# Nanobody variants against Arabidopsis MIRO3

Target, mitochondrial Rho GTPase 3 (MIRO3) from Arabidopsis thaliana, possibly a single domain: RKVVQCFVFGPKNAGKSALLNQFIGRSYDDDSNNNNGSTDEHYAVNMVKEPGVISDTDKTLVLKEVRIKDDGFMLSKEALAACDVAIFIYDSSDEYSWNRAVDMLAEVATIAKDSGYVFPCLMVAAKTDLDPFPVAIQESTRVTQDIGIDAPIPISSKLGDVSNLFRKILTAAEN

Starting binder, a 120-residue nanobody (VHH): QLQLVESGGGLVQAGGSLRLSCTASGRTYAMGWFRQGPGKEREFVASISWSGGSTYYADSVKGRFTISRDNAKNTLYLQMNSLKSEDTAVYYCAADRSLYYSQWSDYDYWGKGTRVTVSS

Folding the sequences together gives this model.
């Protein structure tokens, strides 16, 4: 509604923490500046402006980084009830990262289906300023078509790239 | 149409080992092994995620069987060690082209099976 809860999945080193830091304007991940006060959670909160609308209709976007554990991710079925949008970030230069992101999407989608939760899932191709792994575009196109979701949204370290992602997250949540 | 062909079954003495293979004719996401013993219903044996990073096993085979896959060859494997007479069954490969996978029964595609007989 006015607050959108976005769960951020993805393997280690795919760019989850970097995305959260860019969302709130930090230049790097700094443990001494952990703003959530918890060792188990990392999240970021900010306002996102909608195109063509003056500021009184801005939305609050919460990005919650889902932490990885040895045999999966640290998230209960019950916690998914709060999810308005799930995004799955992978390092576009690393085929292992891509494969792990697909696994995470499959697992989350299965849990959501079994629990009766309905929310959009988006793939996010990070580090697009690097060379993609061989067959990356063919592979991501085929997989996203097979599973019925949009092609991955690219982001890089370039200025402005991530604000388009945040607007797409808000658009997905409104549908 | 996706086809699954199992191989590697045979006769083996208790305590022995066998390695089963299943070759798929096309891309798959969820894959697993099931078995049906004489006079029994089909039961789950093991499943594996797309990347191979997550594996699941029935309690009866945990520690003795290892599931793996080679996506470049569209091939699923089951390494069966320390075989017991109760492992005698027809082993089936199962696969799904969707994101959803299940430990129990909802795979869209099944092989014809390969027989494993464990003698004492």
């Amino acid at each position: 509604r006015k607050v959108v809860q976005c769960f951020v999945f993805g393997p280690k080193n795919a760019g989850k923490s970097a995305l959260l830091n860019q969302f709130i304007g930090r230049s790097y991940d700094d443990d001494s500046n952990n703003n959530n006060g918890s060792t188990d959670e990392h999240y970021a909160v900010n306002m996102v402006k909608e195109p063509g609308v003056i500021s009184d209709t801005d939305k609050t976007l919460v990005l919650k980084e889902v932490r990885i554990k040895d045999d999966g991710f640290m998230l209960s079925k019950e916690a998914l009830a709060a999810c308005d949008v799930a995004i799955f970030i992978y390092d576009s230069s690393d085929e292992y990262s891509w494969n792990r992101a697909v696994d995470m999407l499959a697992e989350v989608a299965t849990i959501a289906k079994d629990s009766g939760y309905v929310f959009p899932c988006l793939m996010v191709a990070a580090k697009t300023d690097l060379d993609p792994f061989p067959v990356a575009i063919q592979e991501s196109t085929r997989v996203t078509q097979d599973i019925g979701i949009d092609a991955p949204i690219p982001i890089s370290s370039k200025l402005g790239d991530v604000s388009n992602l945040f607007r797409k997250i808000l658009t997905a949540a409104e549908n | 149409q996706l086809q699954l062909v199992e191989s590697g079954g045979g006769l083996v003495q208790a305590g022995g080992s066998l390695r089963l293979s299943c070759t798929a004719s096309g891309r798959t996401y969820a894959m697993g092994w099931f078995r049906q013993g004489p006079g029994k219903e089909r039961e789950f044996v093991a499943s594996i995620s797309w990347s191979g990073g997550s594996t699941y096993y029935a309690d009866s085979v945990k520690g003795r069987f290892t599931i793996s896959r080679d996506n470049a060859k569209n091939t699923l494997y089951l390494q069966m060690n320390s075989l017991k007479s109760e492992d005698t069954a027809v082993y089936y490969c199962a696969a799904d082209r969707s994101l959803y996978y299940s430990q129990w029964s909802d795979y869209d595609y099944w092989g014809k099976g390969t027989r494993v007989t464990v003698s004492s």

The site lay mainly on two helical stretches of the target, Trp98 to Asp114 and Glu139 to Ile147, which mixed nonpolar and charged side chains. Numbering is sequential along each chain and follows no antibody scheme. Every structure, gain, loss and tie described here was estimated by computation rather than measured.

Each variant was made from the best design so far, called the parent. The first parent, the starting nanobody, could not be placed reliably on the target.

## Variant 1: p.Ala30Ser, p.Leu99Met

Neither Ala30 nor Leu99 of the binder had assignable contacts. With a hydroxyl added at 30 and a more flexible chain at 99, predicted binding stayed equally poor. The placement remained uncertain, and the parent was kept.

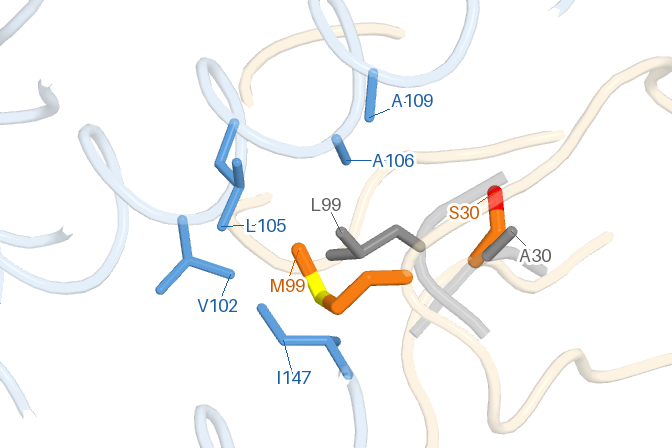
Binder changes p.Leu99Met and p.Ala30Ser, old side chains in gray and new in orange, with target Val102, Leu105, Ala106, Ala109 and Ile147 in blue. Each close-up shows one of several predicted models, with close polar atoms joined by dashes; the discussion ignores those that don't recur across predictions.

## Variant 2: p.Arg27Gln, p.Leu99Thr

Neutral polar residues replaced binder Arg27 and Leu99, whose partners were unknown. The result was as poor a predicted binder as the parent. It also lacked a dependable pose and was set aside.

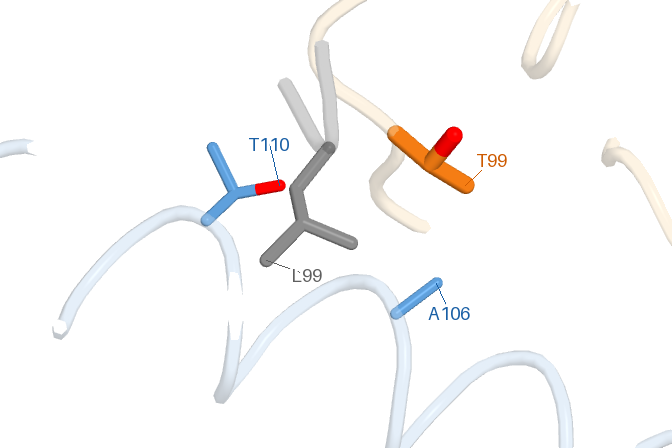
The p.Leu99Thr change with target Ala106 and Thr110, the old binder laid onto the new pose.

## Variant 3: p.Ala30Ser, p.Ser98Thr

Binder Ala30 gained a hydroxyl and Ser98 a methyl group; neither had known contacts. By the model, this variant was more likely to bind, and it became the parent. Its placement was still too uncertain for contacts to explain the gain.

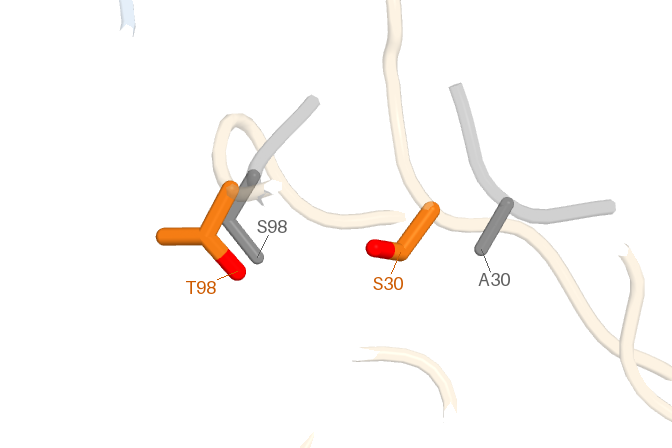
The p.Ser98Thr and p.Ala30Ser changes, with no target residue close enough to draw.

## Variant 4: p.Thr98Pro

Proline replaced binder Thr98, which had no defined partner. Predicted binding was weaker, so threonine stayed. Proline may have restricted the loop's backbone unfavorably, though there was no trustworthy pose to check this against.

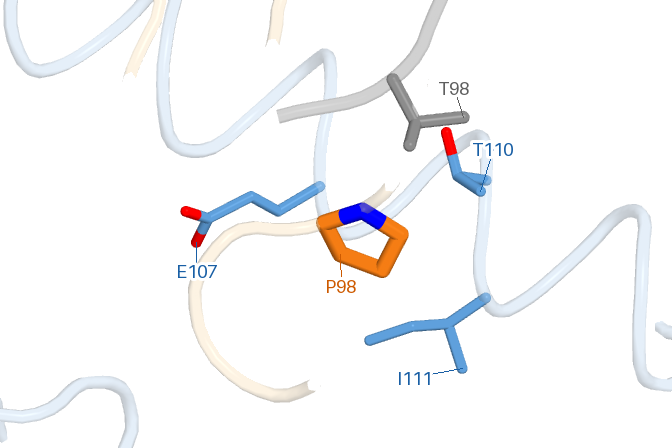
The p.Thr98Pro change with target Glu107, Thr110 and Ile111, the old binder superimposed on the new pose.

## Variant 5: p.Gly53Val, p.Ser54Asn, p.Ser102His

Three small binder residues without established contacts, Gly53, Ser54 and Ser102, were enlarged. Predicted binding was about the same, and the parent was retained. The complex remained ill defined.

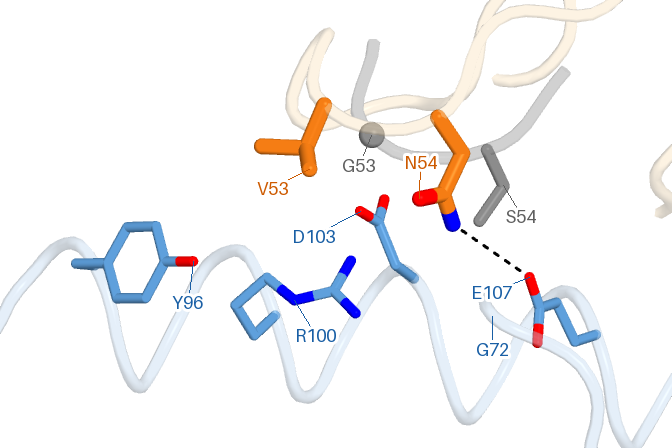
The p.Ser54Asn and p.Gly53Val changes with target Gly72, Tyr96, Arg100, Asp103 and Glu107.

## Variant 6: p.Ser54Arg, p.Thr98Ser, p.Trp104Leu

Binder Ser54 became positively charged, Thr98 reverted to serine and Trp104 lost its aromatic rings. None had known partners. The variant was expected to be a weaker binder and was dropped. Without a reliable pose, the loss could not be traced to any one change.

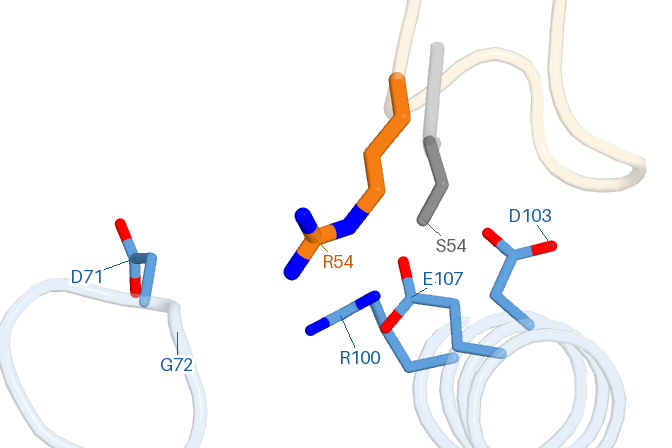
The p.Ser54Arg change with target Asp71, Gly72, Arg100, Asp103 and Glu107.

## Variant 7: p.Ser30Ala, p.Trp50Tyr, p.Asp96Ser, p.Thr98Ser

Binder positions 30 and 98 returned to their starting residues, while Trp50 became tyrosine and Asp96 serine. The old residues had no assignable contacts. Predicted binding was far stronger, making this the new parent.

The nanobody now had a defined pose. Its Tyr50 lay against target Val102 and Val143 and hydrogen-bonded to target Glu139, while its Ala30, Ser96 and Ser98 made no consistent contact. A ring tipped with a hydroxyl plausibly suited a nonpolar patch edged by an acid. Removing the charge of binder Asp96, the only other difference from the start, may also have helped near this acidic surface.

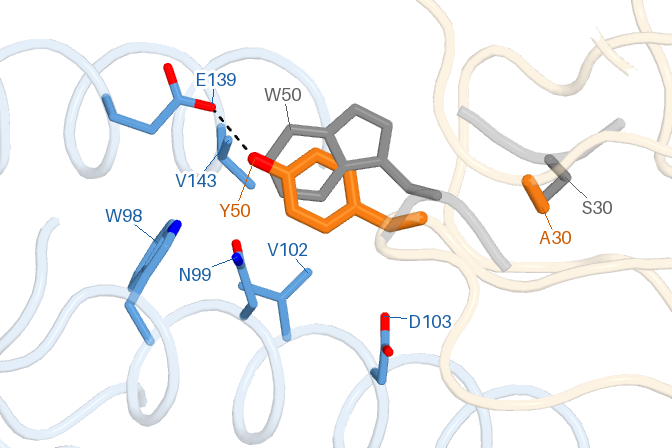
The p.Trp50Tyr and p.Ser30Ala changes with target Trp98, Asn99, Val102, Asp103, Glu139 and Val143.

## Variant 8: p.Tyr50Trp, p.Leu99Ile

Binder Tyr50, which touched target Val102, Val143 and Glu139, reverted to tryptophan. Binder Leu99, resting on target Leu105, Ala106 and Ile147, became isoleucine. This was a poorer predicted binder and was not kept.

Ile99 had the same partners as leucine, but Trp50 retained only target Val102, and binder Ser51 lost contact with target Asn99. That suggested position 50 as the cause, although it was not changed alone.

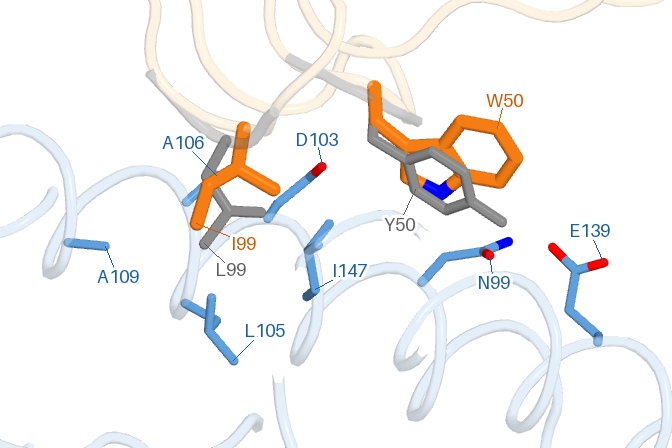
The p.Leu99Ile and p.Tyr50Trp changes with target residues including Asn99, Leu105, Ala106, Glu139 and Ile147.

## Variant 9: p.Arg27Tyr, p.Ser47Arg, p.Trp104His, p.Tyr109Ser

Binder Arg27 had formed a salt bridge with target Glu139 while lying against the like-charged target Arg142. Binder Ser47, Trp104 and Tyr109 had no lasting contacts. With all four replaced, predicted binding was stronger, and the changes were carried forward.

Tyr27 still leaned on target Arg142, the other three stayed off the target, and binder Tyr50 lost contact with target Val143. Relief of charge repulsion may have offset the lost salt bridge, but indirect effects of the other changes were also possible.

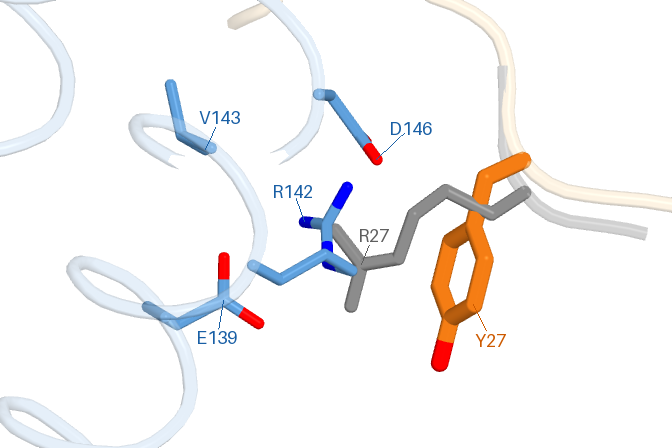
The p.Arg27Tyr change with target Glu139, Arg142, Val143 and Asp146.

## Variant 10: p.Tyr27Arg, p.Ala30Leu, p.Arg97Gln

Binder Tyr27, which touched target Arg142, returned to arginine. Binder Ala30 and Arg97, both without regular contacts, became leucine and glutamine. The model made this variant far less likely to bind, and the parent stood. The defined pose disappeared, leaving no contacts to show which change was responsible.

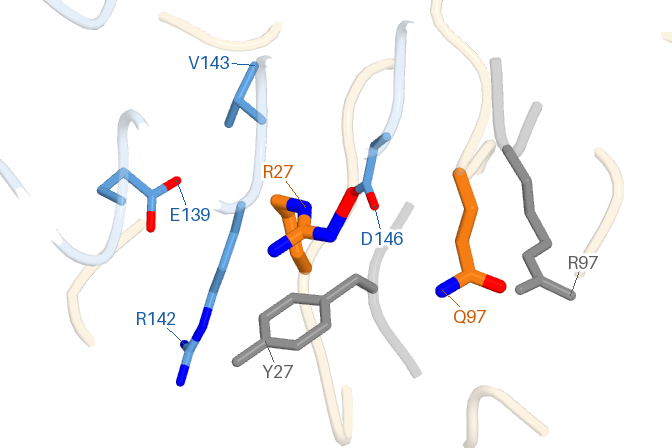
The p.Tyr27Arg and p.Arg97Gln changes with target Glu139, Arg142, Val143 and Asp146.

## Variant 11: p.Tyr27Arg, p.Tyr50Leu, p.Ser51His, p.Arg97Gln, p.His104Pro

In the parent, Tyr27 touched target Arg142, Tyr50 met target Val102, Asp103 and Glu139, and Ser51 met target Asn99 and Asp103. Binder Arg97 and His104 had no stable partners. The variant was expected to be a stronger binder and became the parent.

Arg27 regained its salt bridge to target Glu139, again beside target Arg142. Leu50 kept only a backbone hydrogen bond to target Asp103. His51 lost serine's side-chain bond to that aspartate but kept the backbone one, hydrogen-bonded to target Asn99, and pressed against target Asn99, Val102 and Asp103. Gln97 and Pro104 remained out of contact.

Binder Gly52 and Gly53 added backbone bonds to target Asp103, and binder Ser54 bonded to target Glu107, which binder Tyr101 no longer touched. A closer fit of the loop around target Asp103 probably contributed. Because Arg27 and Gln97 were tolerated here, Leu30 became the likeliest cause of the loss in variant 10.

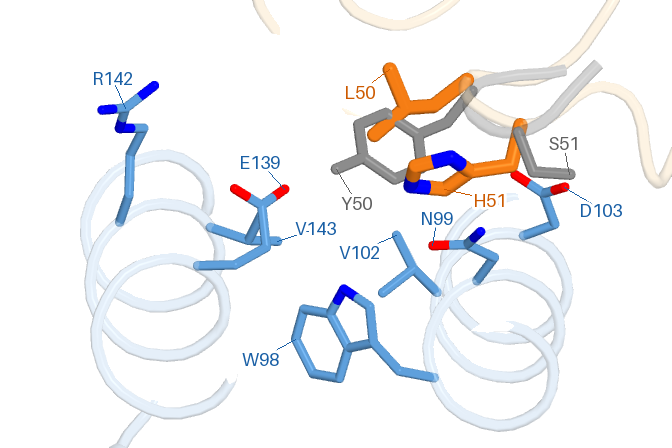
The p.Ser51His and p.Tyr50Leu changes with target residues including Trp98, Asn99, Val102, Asp103 and Glu139.

## Variant 12: p.Gly26Glu, p.Leu50Phe, p.His51Tyr

Binder Gly26 had no regular partner, Leu50 held target Asp103 by a backbone bond, and His51 touched target Asn99, Val102 and Asp103. Replacing them gave a better predicted binder, which was adopted.

Both backbone bonds to target Asp103 survived. Phe50 added nonpolar contact with target Val102, Ala106, Val143 and Ile147. Tyr51 kept histidine's packing, reached target Trp98, and traded the hydrogen bond with target Asn99 for bonds to target Trp98 and Glu139. Glu26 stayed off the target, so the larger aromatic side chains probably supplied the gain, in unknown shares.

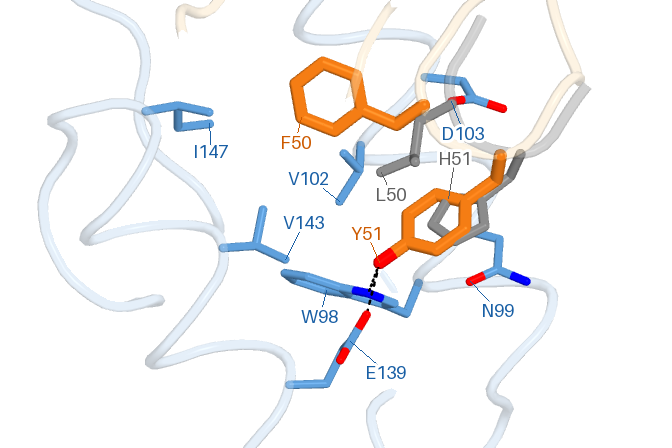
The p.His51Tyr and p.Leu50Phe changes with target Trp98, Asn99, Val102, Asp103, Glu139, Val143 and Ile147.

## Variant 13: p.Leu99Met

Methionine replaced binder Leu99, which sat against target Leu105, Ala106 and Ala109. Predicted binding was essentially unchanged, and leucine was retained.

Met99 lost target Ala106 but gained a backbone bond to target Thr110. Elsewhere in the binder, Tyr29 reached target Ile147, the charge of Arg27 no longer lay close to that of target Arg142, and Phe50 lost target Val102 and Ala106. These shifts apparently canceled out.

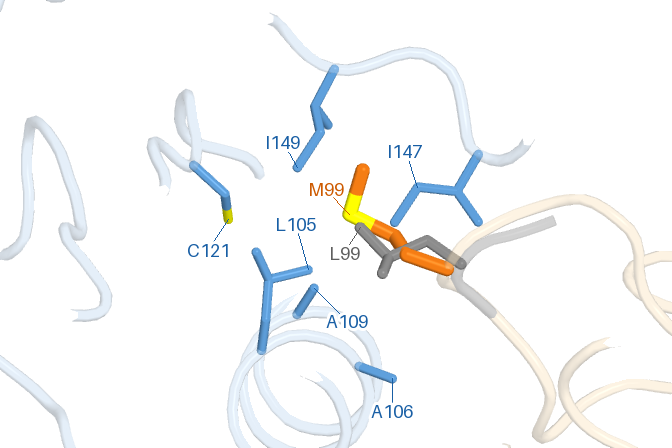
The p.Leu99Met change with target Leu105, Ala106, Ala109, Cys121, Ile147 and Ile149.

## Variant 14: p.Ala30Met, p.Ala95Arg

Binder Ala30 and Ala95, neither in consistent contact with the target, received long side chains. Predicted binding was stronger, and both changes were kept.

Met30 settled against target Ala106, while Arg95 found no regular partner. Binder Tyr29 gained contact with target Ile147, Ser54 packed against target Glu107, and Gln97 hydrogen-bonded to the backbone of target Asp146. Binder Phe50 lost target Val102, Ala106 and Val143. Flexible methionine may have fitted where branched leucine did not, but the backgrounds differed, and Arg95 could have acted indirectly.

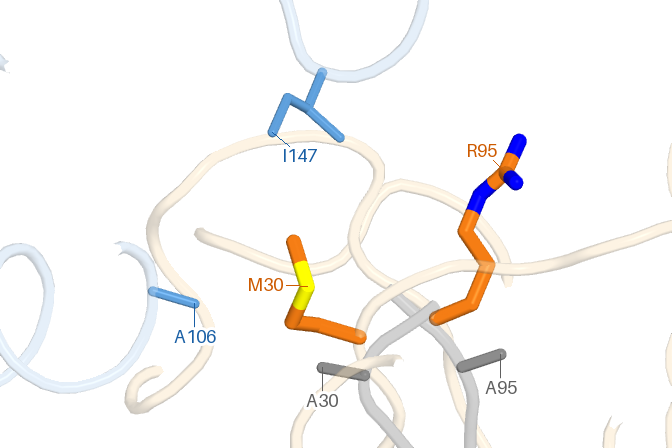
The p.Ala30Met and p.Ala95Arg changes with target Ala106 and Ile147.

## The final design

Variant 14 was the best overall, with a confidently modelled interface and far stronger predicted binding than the start.

Its sequence: QLQLVESGGGLVQAGGSLRLSCTASERTYMMGWFRQGPGKEREFVARISFYGGSTYYADSVKGRFTISRDNAKNTLYLQMNSLKSEDTAVYYCARSQSLYYSQPSDYDSWGKGTRVTVSS

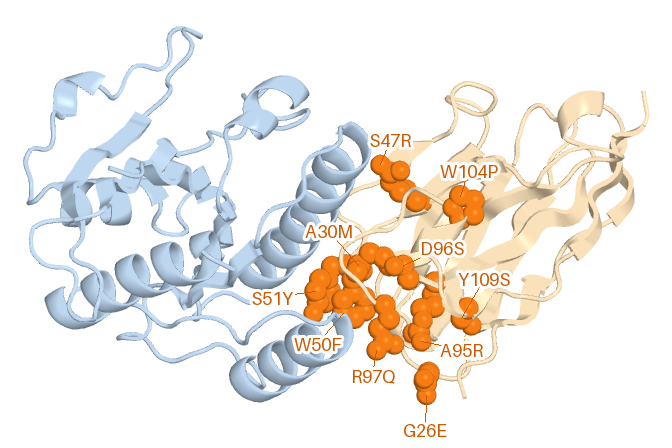
The whole final complex, with the target pale blue, the binder pale orange and side chains that differ from the start as orange spheres.

## What the predictions favored

The predictions favored a binder loop at positions 49 to 54 wrapped around target Asp103, with hydrogen bonds from Ser49 and the backbone of residues 50 to 53. An aromatic side chain with a polar tip suited position 51, reaching target Trp98 and Glu139, and a small polar Ser54 met target Glu107. Tyrosine, leucine and phenylalanine at 50 each appeared in improved variants.

Nonpolar side chains covered the target's helices: leucine or methionine at binder position 99 on target Leu105 and Ala109, Met30 on target Ala106, and Tyr29 on target Val143 and Ile147. Binder Tyr100 and Tyr101 extended this cover to target Lys113 and Thr110. Polar pairs completed the interface, linking binder Arg27, Gln97, Ser102 and Asp106 to target Glu139, Asp146, Asp114 and Lys113, respectively.

The predictions disfavored proline at binder position 98, though it was tested only without a reliable pose. Tryptophan at 50 and leucine at 30 also looked worth avoiding, with the caution that neither was tested alone.